Tuning a nanobody against a small zinc finger protein

The nanobody in this study covered a mixed surface on the small CPxCG-related zinc finger protein: a short helix with exposed hydrophobic side chains, an acidic patch beside it, and neighboring loops and strands. Every structure and binding outcome described here was computed, not measured.

Target sequence: MSDHEELTTCEGCSKPIHNGDRYHRGGDVDLCEECAPDYLDLLVTPNSFTDADGGPLTAETAQAIFDEHIAAGGSAEDKMVSKP

Starting nanobody: QVQLQESGGGLVQAGGSLRLSCAASGGTSSIILIGWFRQAPGKEREFVAASNWDTDFTYYADSVRGRFTISRDNAKNTVYLEMNSLKPEDTAVYYCAATSGGRGNLRNPLFYDFWGQGTQVTVSS

Backbone model:
């Protein structure tokens, strides 16, 4: 696919998300990098995220994920996005 | 439908204190997160603080951390923003906002579905 091809639309701001953009996909939503949750949002609303079994994350599991990210040199404000 | 009403704004001297209230009514059982935002004339709405509706988790913008405190009274469905050591740059219309869930960024106004009408806070030097 070309880099100009629209893959989807951001549920937060309604702007297009193009092939090659970093974005958040999960929980049946697509969010551009600006609208995407960061690791702090993971701690604040863990039940908006899911575990491997498809159930809501517990606060304990969300904290463990956050702590691992920090230990790896990341920051709380890092966006939870990836390239396709 | 969730409805939010701010109160407690006013005029205060620099170094003073105010407590804002955000009373929620309607479908409040669906609220997950309450945020406070502010907007000064000619500026964009900026994040101030947020609190999870059901837990003790709170988060503050760097500019207010240590001076502002969120608390809540679940019996009254009310969230408070206690503002201490106020500075002229804190002058703004303050809004409370709520979201019923989903994924988003707690500092982004677009994440929030319901908004109050705002209350003016003016800090004189």
């Amino acid at each position: 696919m070309s880099d100009h091809e629209e893959l989807t639309t951001c549920e937060g701001c309604s702007k297009p998300i193009h092939n090659g953009d970093r974005y958040h996909r999960g929980g049946d939503v697509d969010l551009c990098e600006e609208c995407a949750p960061d690791y702090l949002d993971l701690l604040v609303t863990p039940n908006s995220f899911t575990d491997a079994d498809g159930g809501p994350l517990t606060a304990e599991t969300a904290q463990a994920i956050f702590d691992e990210h920090i230990a790896a040199g990341g920051s709380a404000e890092d966006k939870m996005v990836s390239k396709p | 439908q969730v409805q939010l009403q701010e109160s407690g704004g006013g005029l205060v001297q620099a170094g003073g204190s105010l407590r804002l209230s955000c009373a929620a009514s309607g479908g409040t059982s669906s609220i997950i997160l309450i945020g406070w935002f502010r907007q000064a004339p000619g500026k964009e709405r900026e994040f101030v603080a947020a609190s999870n509706w059901d837990t003790d988790f709170t988060y503050y913008a760097d500019s207010v951390r240590g001076r502002f405190t969120i608390s809540r009274d679940n019996a009254k469905n009310t969230v408070y923003l206690e503002m201490n050591s106020l500075k002229p740059e804190d002058t703004a219309v303050y809004y409370c906002a709520a979201t019923s869930g989903g994924r988003g960024n707690l500092r982004n106004p677009l994440f929030y579905d319901f908004w109050g009408q705002g209350t003016q806070v003016t800090v004189s030097s």

The nanobody's CDR1 and CDR2 loops lay along target residues L40 to T45, while CDR3 reached the target's acidic D38 and D41, as well as its H24 and C13. Each design was made from the best one so far, called the template. Mutated residues always belong to the nanobody.

The first design, L33A, shortened a CDR1 leucine that rested on target V44. Judged against the template, its predicted hold was looser. Alanine only grazed target V44 and T45, and the nanobody's N105 lost its hydrogen bonds to the acidic patch. In this template, the leucine may have helped seat the loops.

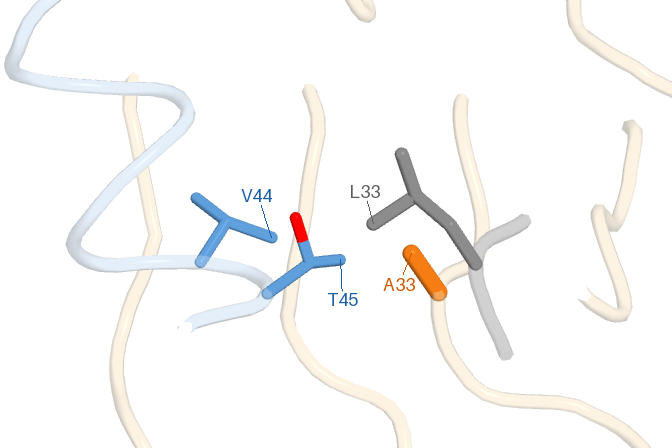
L33A beside target V44 and T45, with the old side chain gray, the new one orange and target residues blue. Dashes in these pictures mark polar contacts in a single prediction; the description keeps to bonds found in a majority of the models.

N105S changed the CDR3 asparagine that hydrogen-bonded to target D38, D41 and the A36 backbone. With this mutation, predicted affinity slipped. Serine made only glancing contacts, probably because it was too short to reach the same partners and nothing else compensated.

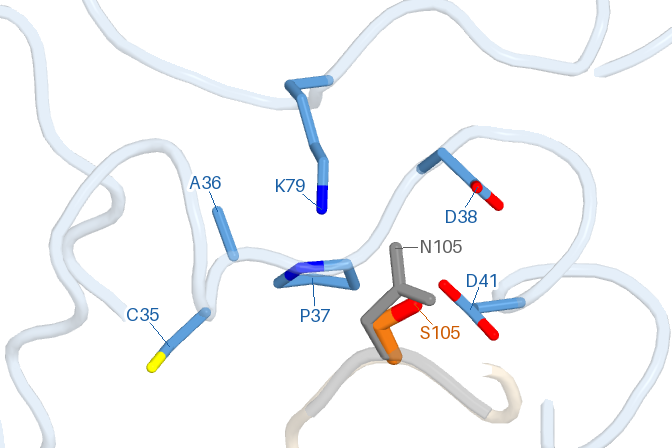
N105S among target C35, A36, P37, D38, D41 and K79.

G104L added a side chain to a CDR3 glycine lying close to target L31, C35, P37 and D41. Compared with the template, its binding was predicted to be far worse. The nanobody could not be placed reliably on the target. The loop may need glycine's small size or flexibility here.

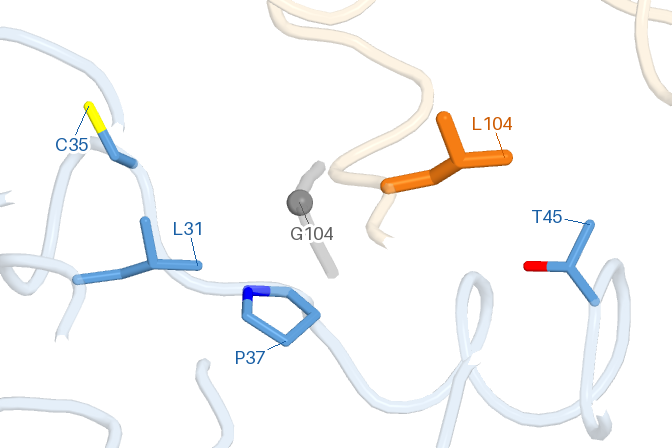
G104L near target L31, C35, P37 and T45.

L110F enlarged a CDR3 leucine that sat against target C13. The modelled grip loosened. Phenylalanine lay on target E11 and G12 instead, and the nanobody's N105 lost its bonds to the acidic patch, suggesting that the ring nudged the loop aside.

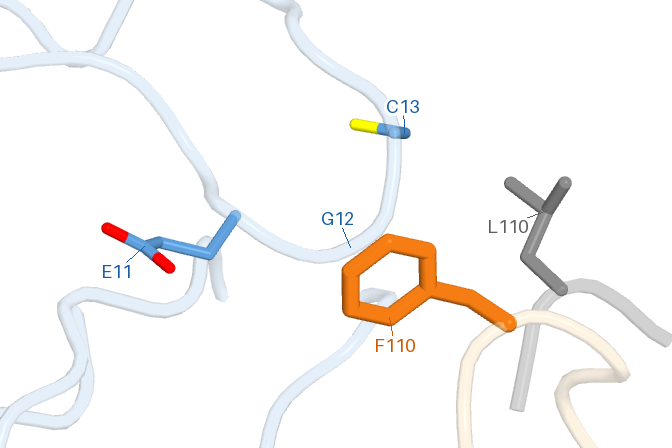
L110F beside target E11, G12 and C13.

L33V+N108H+L110G replaced the leucines on target V44 and C13, along with a CDR3 asparagine that skimmed target E34 and C35. Under these mutations, predicted affinity went down. All three new residues made only faint contact, and the nanobody's I32 came off target T45. Lost hydrophobic packing was a plausible cause.

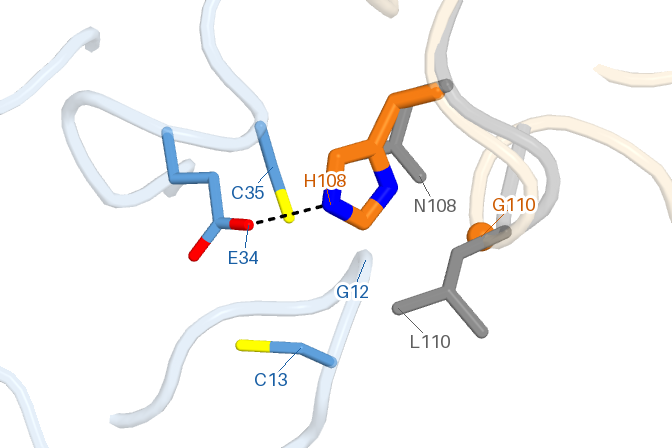
N108H and L110G with target G12, C13, E34 and C35.

R103P+G104V+L106R altered the middle of CDR3. R103 had hydrogen-bonded to target H24 and S48, G104 lay near target P37, and L106 leaned on target L40, D41 and V44. The predicted hold was looser than the template's. R106 formed salt bridges with the acidic patch, but P103 made no hydrogen bonds and V104 little contact. Those shortfalls, or a stiffer loop, may have outweighed the gain.

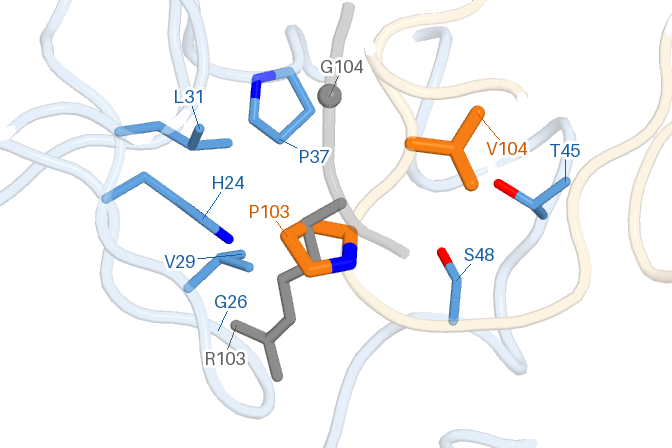
R103P and G104V with target H24, G26, V29, L31, P37 and S48.

Y59D+R107F+L110I changed a CDR2 tyrosine on target L40, a CDR3 arginine salt-bridged to target D38, and the leucine on target C13. Predicted affinity fell steeply. No dependable arrangement of the complex emerged, but adding a negative charge and removing a positive one probably suited this acidic surface poorly.

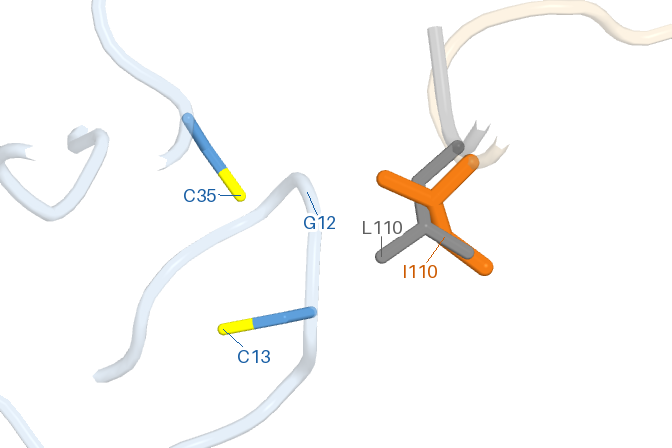
L110I laid onto the template's pose, near target G12, C13 and C35.

F57V+T58A+L110R replaced a CDR2 phenylalanine spanning target L40, L43 and V44, a neighbor with no lasting contact, and the leucine on target C13. Set against the template, its binding was predicted to be better, and it became the new template. V57 kept the contact with target V44, which A58 just brushed. R110 touched target C13 and hydrogen-bonded to the G12 backbone, while the nanobody's Y59 gained a bond to target D41. Either bond may have helped, though no single mutation could be credited.

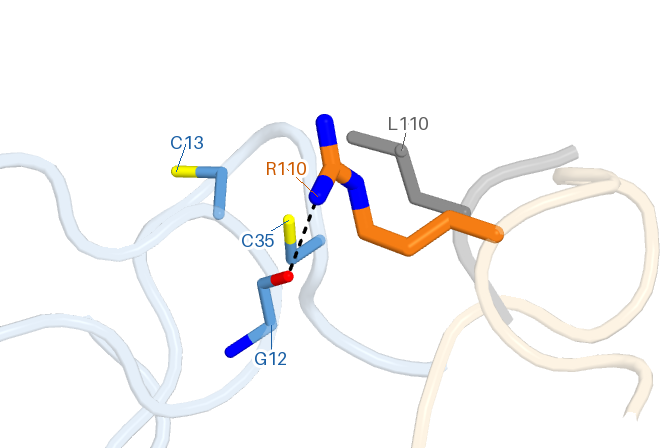
L110R beside target G12, C13 and C35.

R107L+R110K+F111V changed three CDR3 residues. R107 now paired with target D38 and D41, R110 met target G12 and C13, and F111 covered target G12 and C35. The modelled grip loosened sharply. L107 and V111 had no persistent partners, and K110 scarcely reached the target. The missing salt bridges and packing probably both counted.

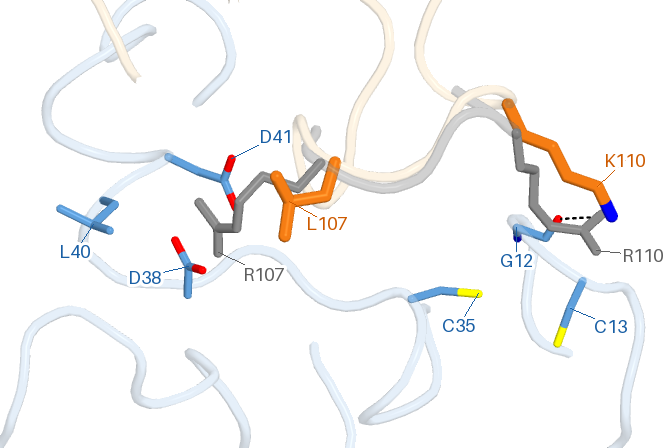
R110K and R107L with target G12, C13, C35, D38, L40 and D41.

Y59D, this time alone, removed the tyrosine that lay across target L40 and V44 and hydrogen-bonded to D41. Predicted affinity went far down. Aspartate hardly met the helix, and the nanobody's R107 lost its salt bridges. A short acidic side chain likely both sacrificed packing and repelled the acidic patch.

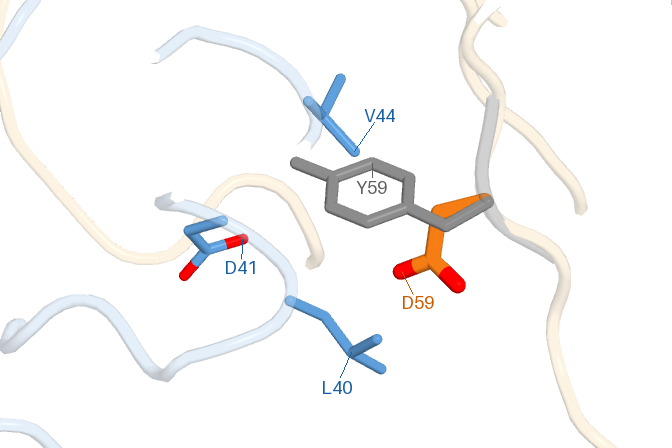
Y59D facing target L40, D41 and V44.

L33A was then tried in the current template, where the leucine only grazed target V44 and T45. The predicted hold was firmer, and this design became the template. Alanine touched just as lightly, but the nanobody's N52 and V57 settled onto target V44 and L43, respectively. With the leucine no longer packing, trimming it may have let CDR2 sit closer. The same mutation had given opposite results in two backgrounds.

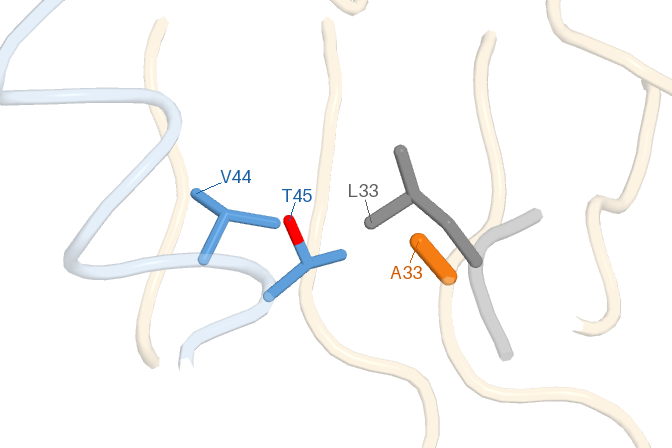
L33A next to target V44 and T45.

A58R lengthened a CDR2 alanine at the fringe of target V44. With this mutation, predicted affinity dropped a long way. Arginine gained no contacts, while over in CDR3, R103 lost target H24 and F49. The effect seemed indirect, and the local contacts did not explain it.

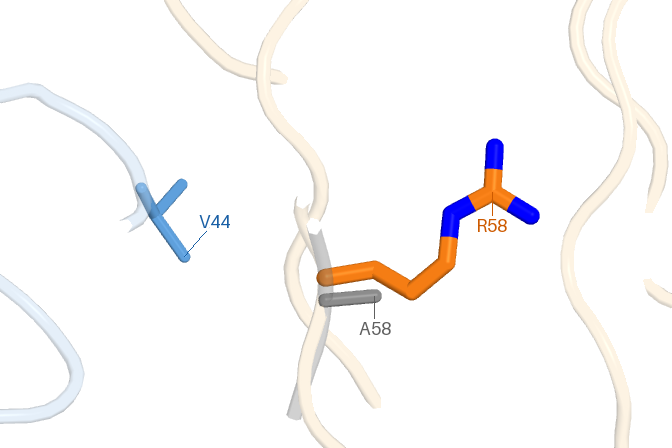
A58R near target V44.

D56G+Y59R+N105S changed a CDR2 aspartate with no stable partner, the tyrosine on target L40, D41 and V44, and the asparagine bonded to the target backbone at C35 and A36. Its computed binding was judged better, making it the new template. R59 formed salt bridges with target D38 and D41 while still lying on L40 and V44. S105 kept the backbone bond to target C35, and G56 stayed out of contact. Arginine's greasy stem and charged tip plausibly suited this mixed surface, although its effect was not isolated.

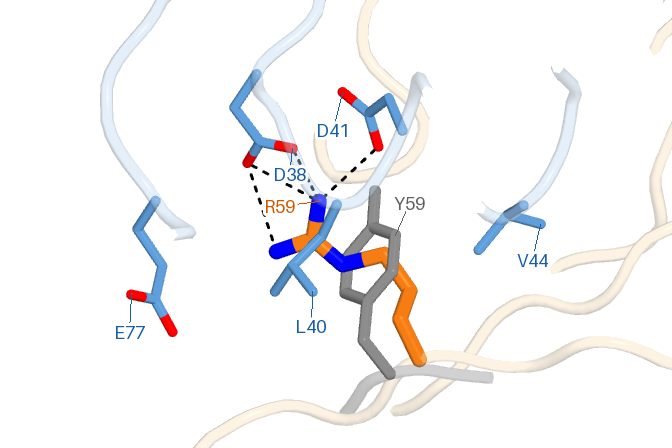
Y59R with target D38, L40, D41, V44 and E77.

G102N+R103K+R107K altered a CDR3 glycine whose backbone bonded to target S48, the arginine against target H24, G26, P37 and F49, and the arginine paired with target D38. The modelled grip neither tightened nor loosened appreciably, so the template stayed. N102 kept the backbone bond, K103 moved to target V29, and K107 lost the salt bridge. Retained positive charge and a new bridge from the nanobody's R59 to target E77 may have compensated.

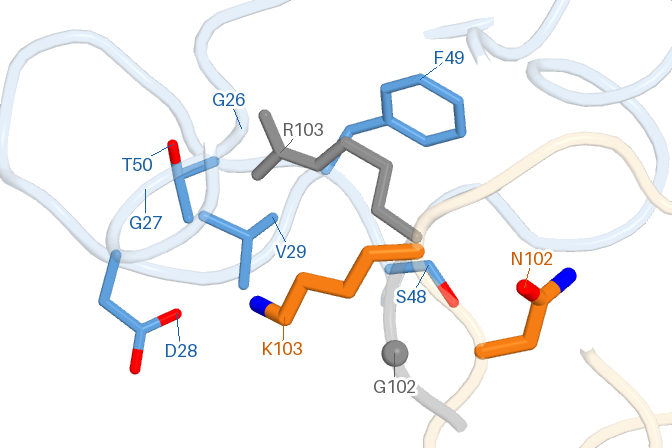
R103K and G102N with target G26, V29, S48 and F49.

A33L+S105K+R107F replaced the alanine near target T45, the serine on target C35, and the arginine paired with target D38. Under these mutations, predicted affinity went down sharply. L33 rested on target T45 and K105 bridged to target D38, but F107 found no regular partner and R103 lost its bond to target H24. A charge at 105 apparently could not stand in for one at 107, at least in this combination.

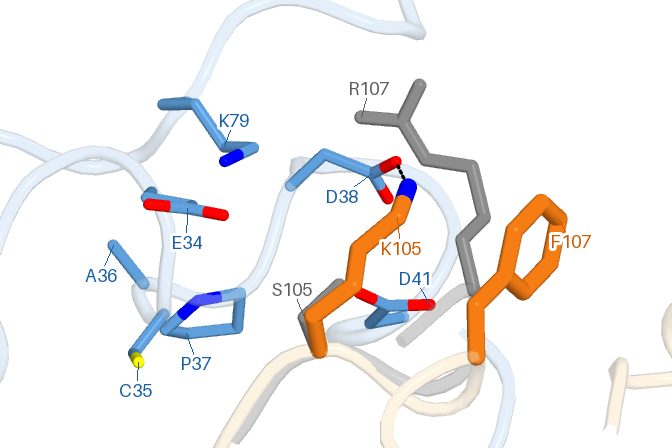
S105K and R107F with target C35, D38, D41 and K79.

G102A+R103D+S105Y changed the glycine bonded to target S48, the arginine on target H24 and F49, and the serine bonded to target C35. The predicted hold was looser than the template's. D103 kept many of arginine's partners, and Y105 lay on target P37, D38 and K79, but the backbone bonds at nanobody positions 102 and 105 disappeared. Those losses or the reversed charge could have been responsible.

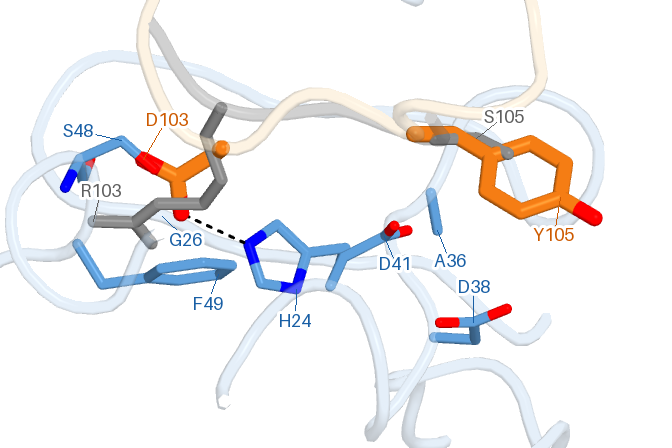
R103D and S105Y with target H24, G26, D38, S48 and F49.

V57D+R107Y+R110Q replaced the valine on target V44 and the arginines at target D38 and C13. Predicted affinity fell heavily. D57 and Q110 made only slight contact, and Y107 hydrogen-bonded to target K79 with no salt bridge. Shedding positive charge while setting an acid beside hydrophobic residues was the likely cost.

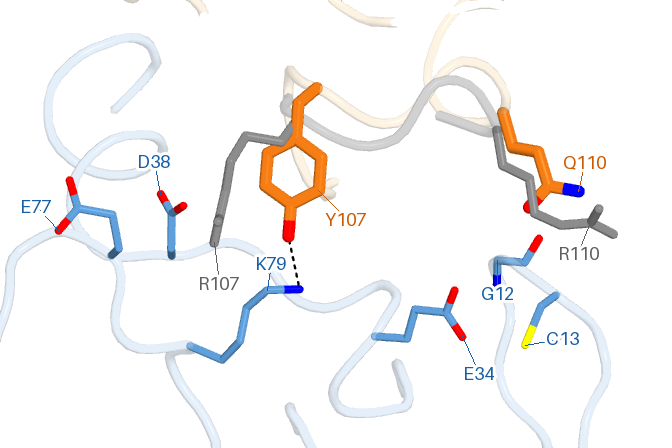
R107Y and R110Q with target G12, C13, D38, E77 and K79.

R103I+L106Y+R110F changed the arginine on target H24, the leucine on target D41 and V44, and the arginine on target C13. Compared with the template, its computed binding was far worse. Y106 stayed on the helix, but I103 made no hydrogen bonds, F110 shifted to target E11 and G12, and R59 lost its salt bridges. The new packing seemingly could not replace those polar contacts.

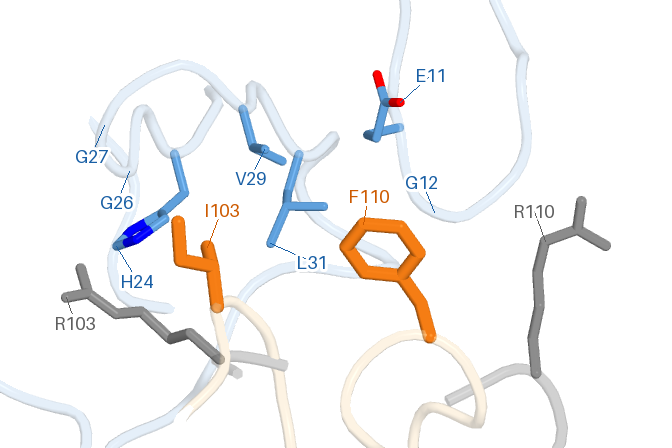
R103I and R110F with target E11, G12, H24, G26 and V29.

N52F+G102S+L106V altered a CDR2 asparagine bonded to the backbone of target V44, and two residues whose own backbones bonded to target S48 and D41. The modelled grip loosened greatly. The complex was too uncertain for its contacts to be read, though a bulky ring at position 52 may have crowded the helix.

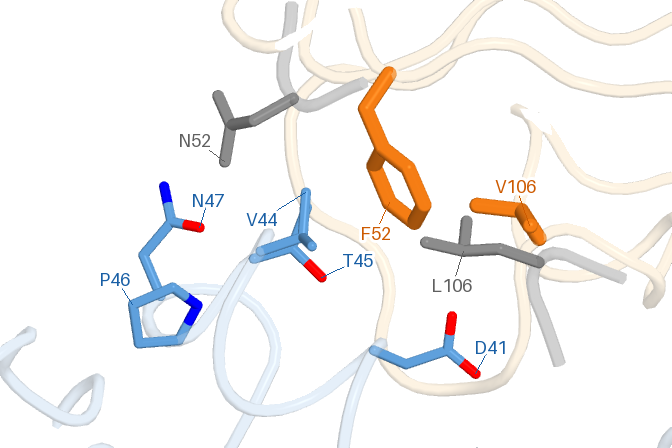
N52F and L106V near target D41, V44, T45, P46 and N47.

The best design overall was the template formed when D56G+Y59R+N105S joined the earlier accepted mutations. It carried L33A+D56G+F57V+T58A+Y59R+N105S+L110R, had a confidently modelled interface, and was predicted to bind far better than the starting nanobody.

Final nanobody: QVQLQESGGGLVQAGGSLRLSCAASGGTSSIIAIGWFRQAPGKEREFVAASNWDTGVARYADSVRGRFTISRDNAKNTVYLEMNSLKPEDTAVYYCAATSGGRGSLRNPRFYDFWGQGTQVTVSS

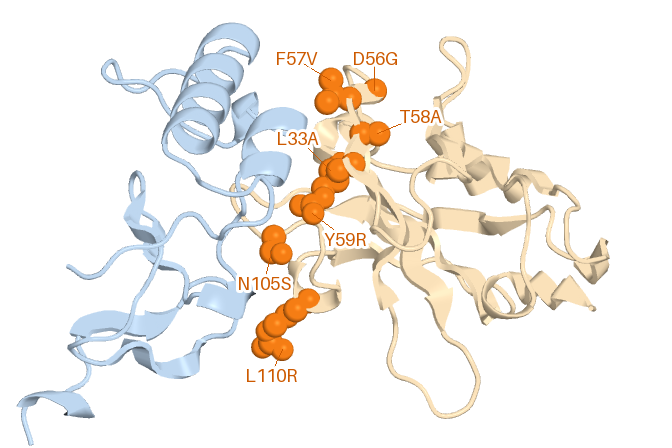
The final complex, with the target pale blue, the nanobody pale orange and side chains that differ from the start shown as orange spheres.

For this target, the predictions favored positive charge around the acidic patch and compact packing on the helix. That meant arginine at nanobody position 59, spanning target D38, L40, D41 and V44, and a basic residue at 107. Arginine also suited position 103, against target H24 and F49, and position 110, by target C13, although lysines at 103 and 107 were tolerated together. The nanobody's I32, N52, V57 and L106 held the helix and its end, while G102 and S105 supplied backbone hydrogen bonds. Alanine at 33 helped only after other positions had changed.

The predictions argued against aspartate at nanobody position 59, arginine at 58, bulk at 104 and phenylalanine at 110. Every design that removed the positive charge at 103 or 107 also lost predicted affinity, though always in the company of other mutations.